# Nanobody contacts on a Pseudomonas DUF1493 protein

The target is a DUF1493 domain-containing protein from an unclassified Pseudomonas.

Target sequence: MNLAPHFPDDRPMHLLMQLLHEELGLPERKTISLGTCVNFDLGCDGADARQLMEALEEQFDVDLNDFDSHRYFHPEGQDLSLKRRAKGRGEKLPMTIGMLYQLIKTQHWDTAELERL

Starting nanobody: QVQLVESGGGLVQAGGSLRLSCAASGSISNAFRLGWYRQAPGKQRELVAVIIGGSVIKYADSVEGRSTISSDNAKNTVYLQLSSLKPEDTAVYYCNAKLQVAPGTSLLYDYWGQGTQVTVSS

Modelled complex:
Amino acid sequence: MNLAPHFPDDRPMHLLMQLLHEELGLPERKTISLGTCVNFDLGCDGADARQLMEALEEQFDVDLNDFDSHRYFHPEGQDLSLKRRAKGRGEKLPMTIGMLYQLIKTQHWDTAELERL
Amino acid sequence: QVQLVESGGGLVQAGGSLRLSCAASGSISNAFRLGWYRQAPGKQRELVAVIIGGSVIKYADSVEGRSTISSDNAKNTVYLQLSSLKPEDTAVYYCNAKLQVAPGTSLLYDYWGQGTQVTVSS
Repeated sequence: MNLAPHFPDDRPMHLLMQLLHEELGLPERKTISLGTCVNFDLGCDGADARQLMEALEEQFDVDLNDFDSHRYFHPEGQDLSLKRRAKGRGEKLPMTIGMLYQLIKTQHWDTAELERL
Repeated sequence: QVQLVESGGGLVQAGGSLRLSCAASGSISNAFRLGWYRQAPGKQRELVAVIIGGSVIKYADSVEGRSTISSDNAKNTVYLQLSSLKPEDTAVYYCNAKLQVAPGTSLLYDYWGQGTQVTVSS
């Protein structure tokens, strides 16, 4: 796994990267940066997205009361394939590693703050 | 496998100050979270002050400006200084440490002390 220059090297980042590897698998040869999108670049969607957010909440005790998964992920369920063909990723917002790092450090999801990153 | 022992609680008059200490039986230098929670009778346990990742400090609104959290990693001890105490601060105060279970995993485990009673009289 190759990390971009100035990638954070603290305990929260190490634990986040371990979680992302366990839940999604991280590419060995691709450079990872704070701008890397878990949804667009790492393929997180549907059930994988639910599991990731549940793991973040449970492992790091973060407050997800303001989190709206539909901003970033397609819903899991029967019609997911139709929505993906019709919508693609063009209607979804990026969820970056930098946003998740900030979430862990602040302990709560603030949509306006995180989307300005 | 890590034991936390709180001390420094007791009876104190409103407007007074108190310093709580929490001694850990093992290293806390790599903790994800170190801090203090409290629980008043009939209420849910609530955050008072925490250190995230060794550097980011978060206080509950009710104690912000009246509390200071710090740690001494060489002594494996975390402290909470409370000042301008109010009767509403009366609670059992619990030390918490959230530590990595093993190298190479994201799993964290919460360790809790048995609590120390703080009672603020008017």

The site spans helical target residues, including Leu15, Gln18, Leu19, Glu22, Gln59, Phe60 and Ile104, and the loop residues Asp61 and Gln107. Numbering is sequential along each chain, without an antibody scheme. However plausible they look, all structures and binding effects here are predictions, not measurements. Each design modifies the best design so far and is compared with it.

## CDR3 and the target's acidic residues

What does S106T do in CDR3? It is predicted to impair binding. The binder's Ser106 lies against the target's Gln18 and Leu19 and hydrogen-bonds to Glu22. Threonine adds only a methyl group, yet no reliable pose emerges, so the cause is unclear.

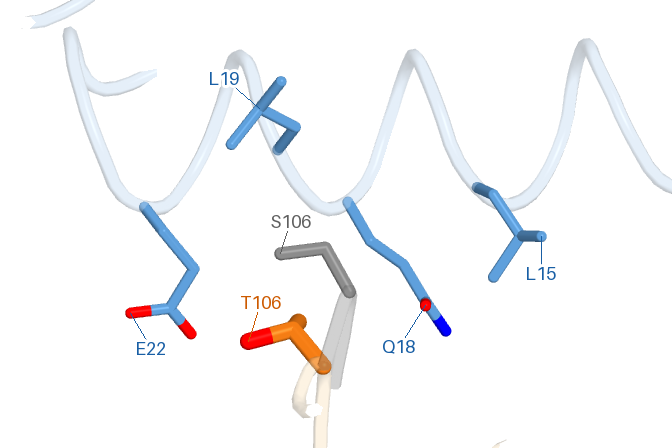
S106T near the target's Gln18, Leu19 and Glu22, with the old side chain gray, the new one orange and target residues blue. Dashes in these pictures mark polar contacts in a single prediction; the discussion ignores those that don't recur across predictions.

How does K98N, in the same loop, fare? Predicted binding is greatly impaired. Lysine forms a salt bridge with the target's Asp61, which the shorter, neutral asparagine cannot reproduce. That loss probably explains why the complex becomes uncertain.

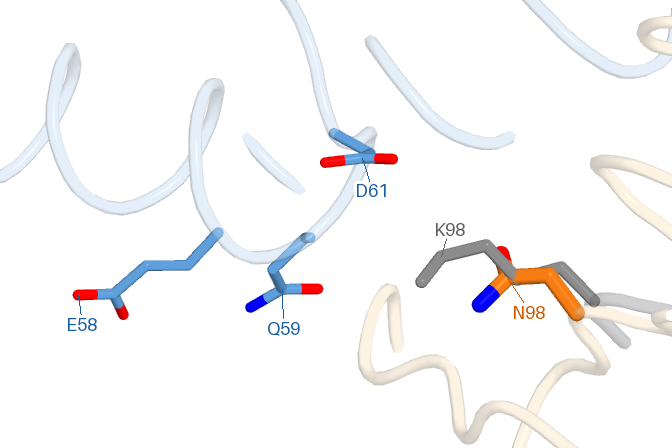
K98N with the target's Glu58, Gln59 and Asp61.

And T105R, also in CDR3? This substitution is predicted to improve binding. Threonine only grazes the target, whereas the long, positive arginine reaches its Glu22 to form a salt bridge. That apparently outweighs a lost contact between the binder's Phe32 and the target's Pro12. Arg105 is carried forward.

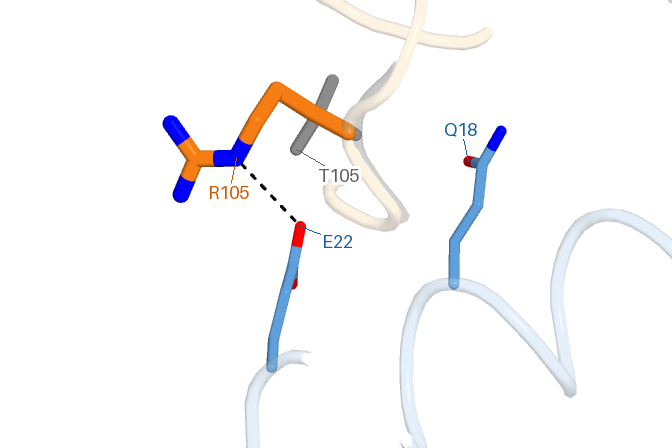
T105R with the target's Gln18 and Glu22.

## CDR1 and CDR2 side chains

What happens when F32M in CDR1 joins I52V in CDR2? The pair is predicted to impair binding. Phenylalanine rests on the target's Leu15, Phe60 and Ile104; methionine trades Ile104 for Pro12. Valine keeps isoleucine's contact with the target's Gln107, while the binder's Leu108 loses Phe60. Poorer hydrophobic packing is plausible, but neither substitution can be singled out.

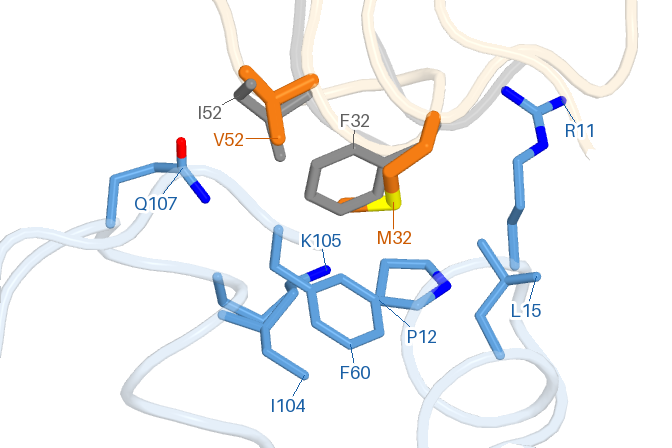
F32M and I52V among the target's Pro12, Leu15, Phe60, Ile104 and Gln107.

What about I52G alone? It is predicted to impair binding severely, and the binder has no dependable placement. Glycine removes the side chain that leans on the target's Gln107 and may also loosen CDR2.

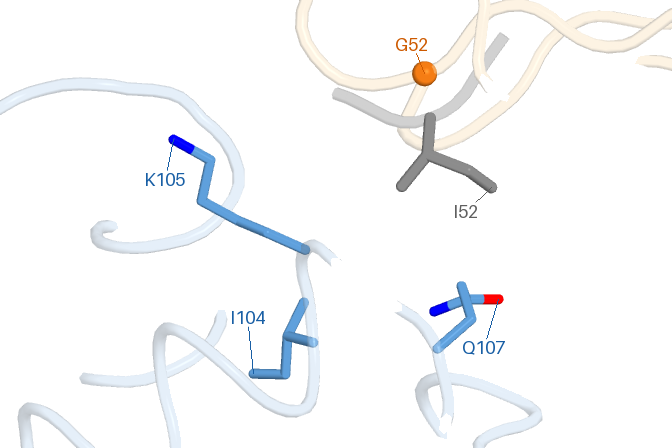
I52G with the target's Ile104, Lys105 and Gln107.

Where does F32D lead? It is predicted to impair binding greatly, with no credible pose. Aspartate offers a charge to the target's Leu15, Phe60 and Ile104, which probably cannot repay the cost of stripping away its water.

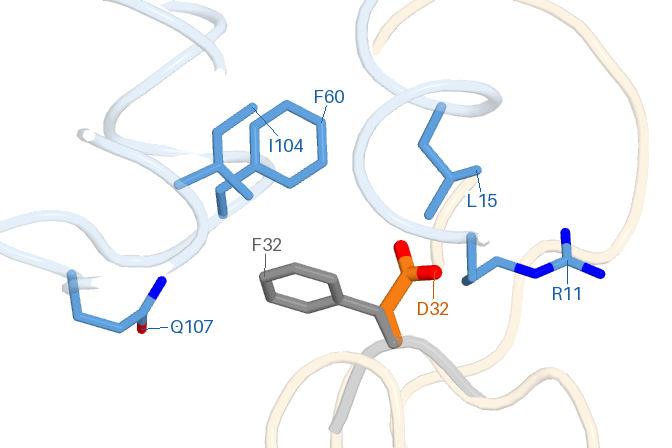
F32D laid onto the earlier design's pose, near the target's Leu15, Phe60 and Ile104.

## CDR3 along the target's helices

What follows from R105E? Predicted binding is sharply impaired, and the pose becomes unreliable. Glutamate replaces arginine's salt bridge partner role with a negative charge that would be expected to repel the target's Glu22.

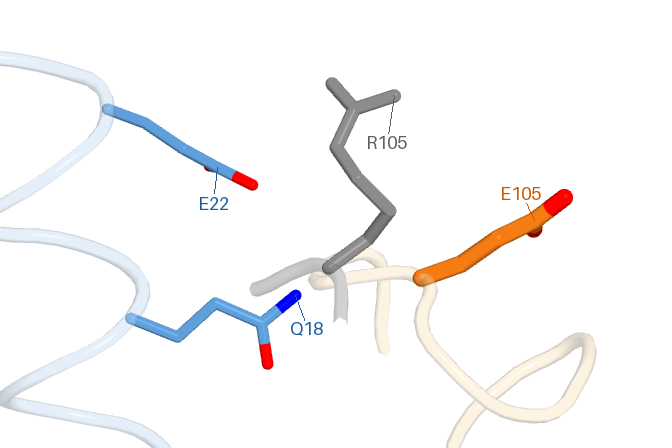
R105E with the target's Gln18 and Glu22.

How does a small, neutral residue do, in R105S? It too is predicted to impair binding greatly. Serine cannot form the salt bridge to the target's Glu22. That does not fully explain the uncertain pose, since the starting threonine manages without the bridge.

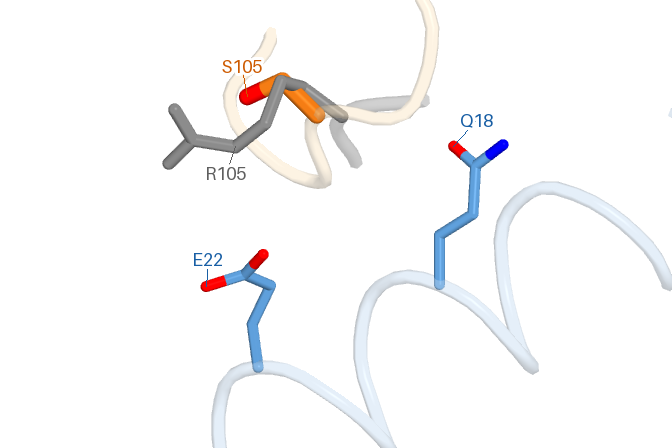
R105S with the target's Gln18 and Glu22.

Does the isomer swap L108I matter? It is predicted to impair binding. Leucine nestles against the target's Leu15 and Phe60, with a backbone hydrogen bond to Gln59; isoleucine merely rests on Gln59. The binder shifts, gaining contacts elsewhere but losing others, including its Arg105 salt bridge. Branching nearer the backbone seems to fit poorly here.

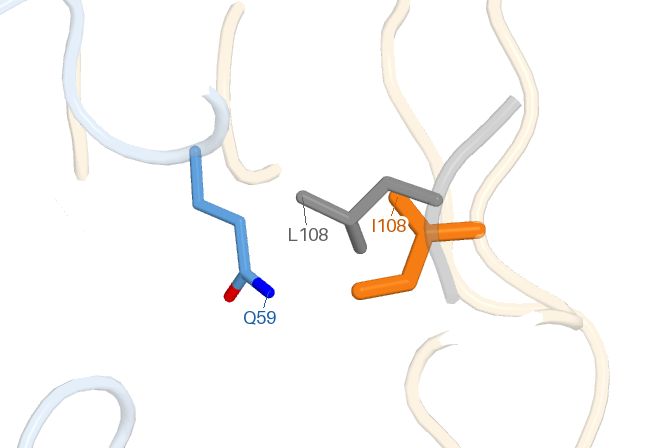
L108I by the target's Gln59, with the old binder laid onto the new pose.

What of the longer neutral residue in R105Q? Predicted binding is again heavily impaired, with no trustworthy pose. Glutamine can form hydrogen bonds but has no charge to pair with the target's Glu22, suggesting that length and polarity cannot stand in for arginine.

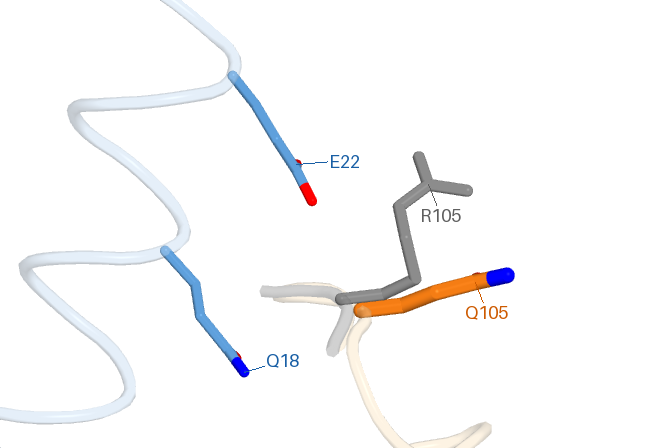
R105Q with the target's Gln18 and Glu22.

What does a ring do, in L108Y? It is predicted to impair binding substantially. No convincing complex forms, perhaps because tyrosine is too bulky for leucine's place against the target's Leu15 and Phe60.

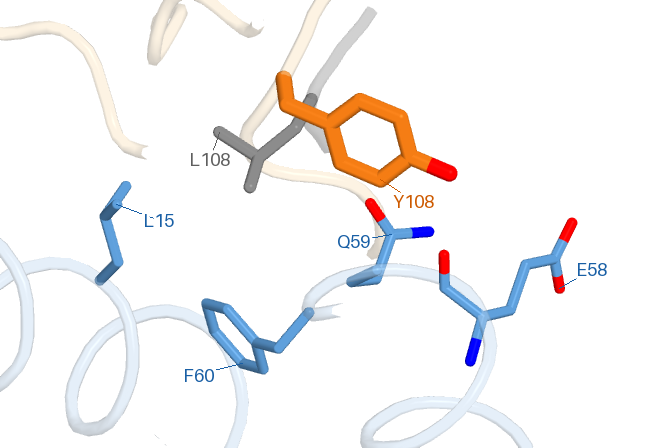
L108Y laid onto the earlier design's pose, near the target's Leu15, Gln59 and Phe60.

How do S106Y and L107F act together? Predicted binding is essentially unchanged. Tyrosine keeps the target's Gln18 and Leu19, adds packing on Glu22 and Gln59, and hydrogen-bonds to Glu23, but loses serine's hydrogen bonding to Glu22. Phenylalanine settles on Gln59, which leucine only brushes. Gains and losses may cancel, and the pair is not kept.

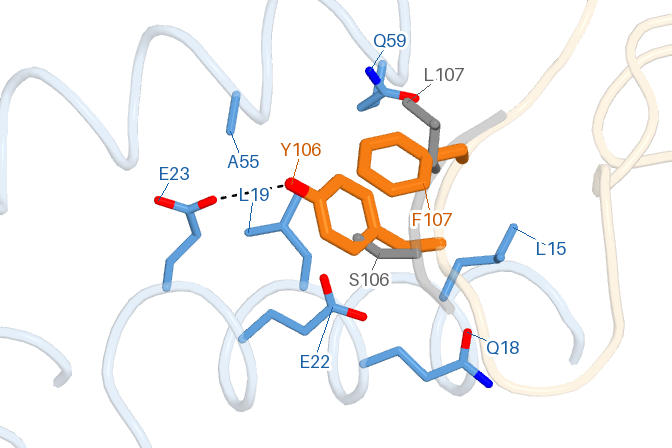
S106Y and L107F with the target's Gln18, Leu19, Glu22, Glu23 and Gln59.

## Contacts across the three loops

What does G53T bring to CDR2? It is predicted to impair binding. Threonine presses on the target's Pro12, which glycine hardly reaches, and the binder's Asp110 no longer sits near the like-charged Asp61 of the target. Neither change explains the result; the loop may need glycine's backbone freedom.

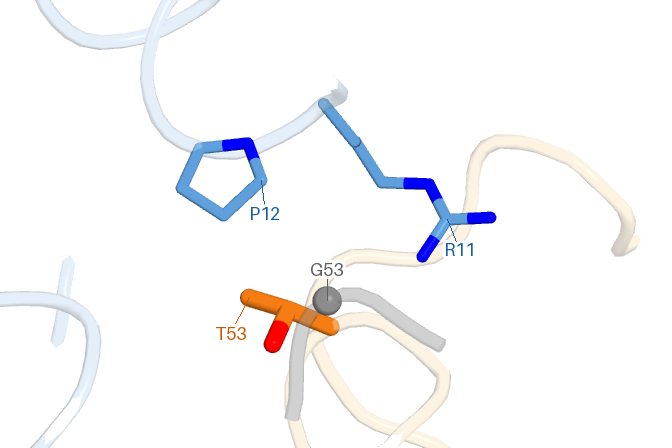
G53T with the target's Arg11 and Pro12.

And R33V in CDR1? Binding is predicted to be greatly impaired, and the pose is uncertain. Arginine, like the binder's Lys98, forms a salt bridge with the target's Asp61. Short, nonpolar valine cannot, which suggests that Asp61 needs both positive partners.

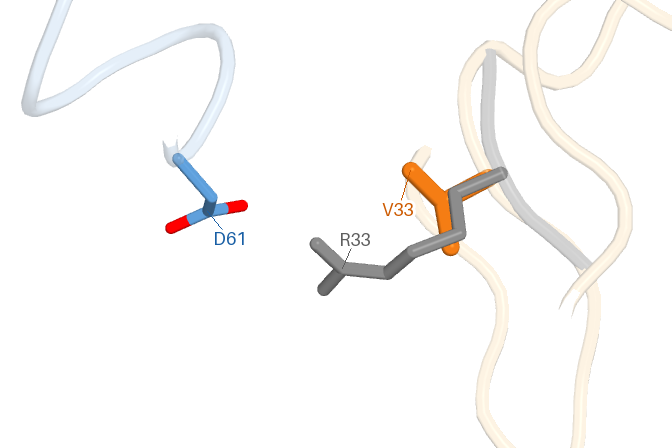
R33V laid onto the earlier design's pose, near the target's Asp61.

What comes of pairing V56I in CDR2 with L108F in CDR3? Together they are predicted to impair binding severely, leaving no reliable pose. Val56 scarcely meets the target's Lys105, whereas Leu108 fits against its Leu15 and Phe60. The tyrosine result makes the ring a suspect, but this design cannot separate the two.

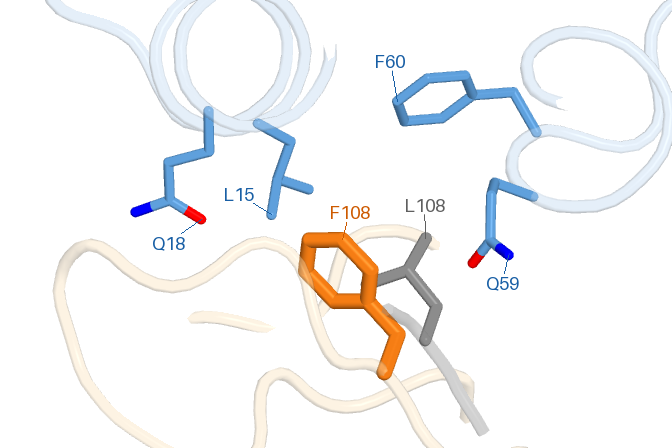
L108F laid onto the earlier design's pose, near the target's Leu15, Gln59 and Phe60.

What is the effect of L107R? Predicted binding stays about the same. Leucine only skims the target's Gln59, while arginine forms a salt bridge with its Glu58. The binder's Lys98 gains a hydrogen bond to the Glu58 backbone, but Arg105 loses its bridge to Glu22. The exchange seems even, and Leu107 stays.

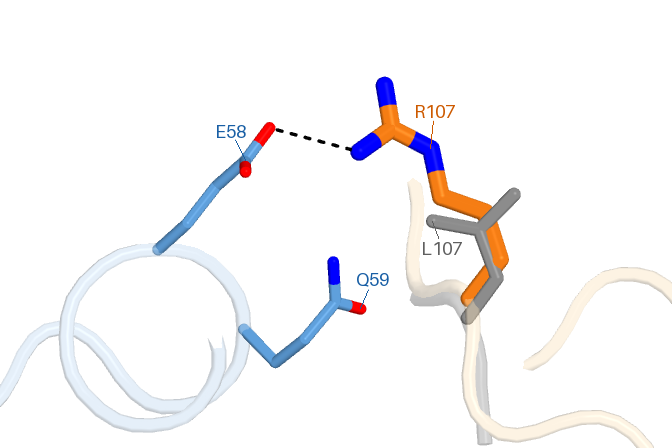
L107R with the target's Glu58 and Gln59.

How does S106V compare? It is predicted to improve binding. Valine gives up serine's side-chain hydrogen bond to the target's Glu22 but keeps the backbone one, and extends the packing from Gln18 and Leu19 to Glu22, Gln59 and Phe60. The binder's Gly104 gains a backbone hydrogen bond to Gln18, while its Gln100 leaves Leu15. The similarly shaped threonine fared worse, albeit before T105R, so a compact, wholly nonpolar side chain may suit this spot. Val106 is carried forward.

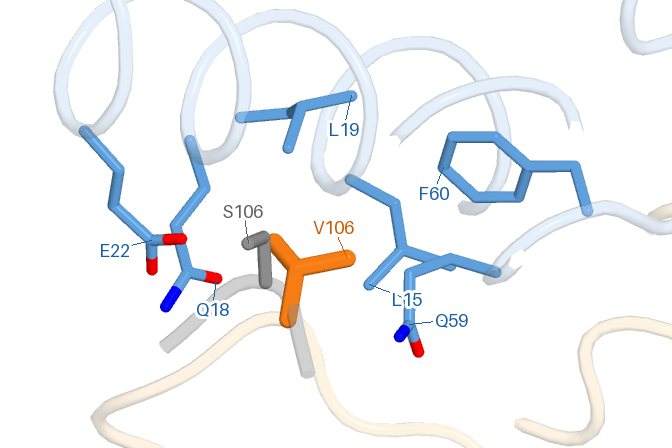
S106V among the target's Gln18, Leu19, Glu22, Gln59 and Phe60.

What do R33K in CDR1 and V56E in CDR2 do together? They are predicted to improve binding, and both are kept. Lysine preserves the salt bridge to the target's Asp61. Glutamate lies against the target's Lys105 as valine does, and their opposite charges may help, though no salt bridge appears. The binder's Lys98 gains contacts with Glu58, Gln59 and Asp61, while Gly104 loses its bond to Gln18 and Val106 leaves Phe60. Neither substitution can take the credit alone.

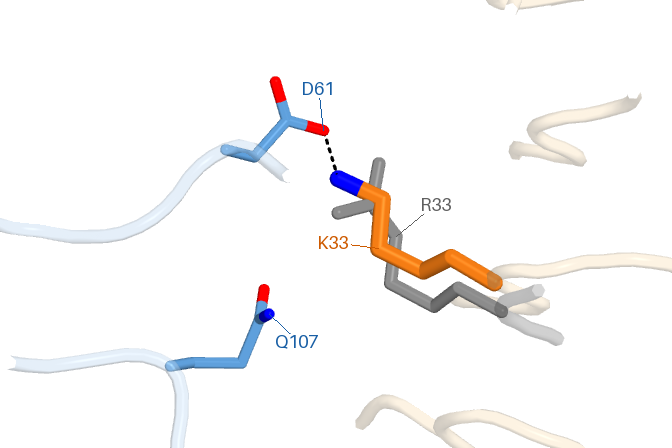
R33K with the target's Asp61 and Gln107.

## The interface as a whole

The best design overall carries R33K, V56E, T105R and S106V. It is predicted to bind far better than the start, with moderate confidence in the modelled interface.

Final sequence: QVQLVESGGGLVQAGGSLRLSCAASGSISNAFKLGWYRQAPGKQRELVAVIIGGSEIKYADSVEGRSTISSDNAKNTVYLQLSSLKPEDTAVYYCNAKLQVAPGRVLLYDYWGQGTQVTVSS

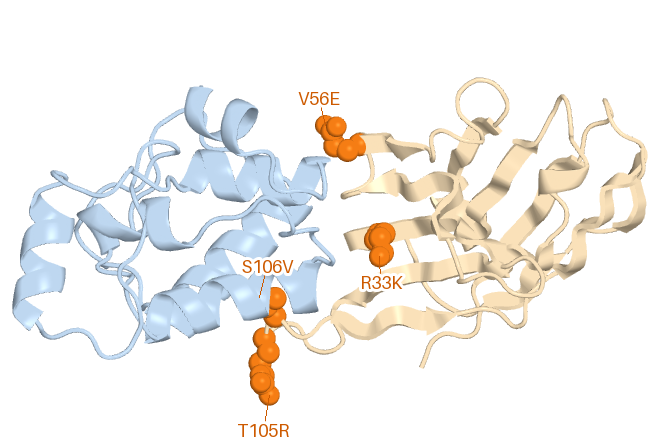
The final complex, with the target pale blue, the binder pale orange and side chains that differ from the start as orange spheres.

The predictions favor nonpolar side chains of particular shapes: binder Phe32 on the target's Leu15, Phe60 and Ile104, Leu108 on Leu15 and Phe60, Val106 by Leu19, and Ile52 against Gln107. They also favor long, positive side chains at binder positions 33 and 98, facing the target's Asp61. Arginine is the preferred residue among those tried at binder position 105, although its bridge to Glu22 is absent from the final model.

Around these, the binder's Asn30 and Gln100 hydrogen-bond to the target's Arg11, and its Lys58 to the backbone of the target's Thr106; none of these was varied. On the binder, the predictions argue against a negative charge at 32 or 105, neutral residues at 33 or 98, glycine at 52, threonine at 53, and isoleucine or an aromatic ring at 108.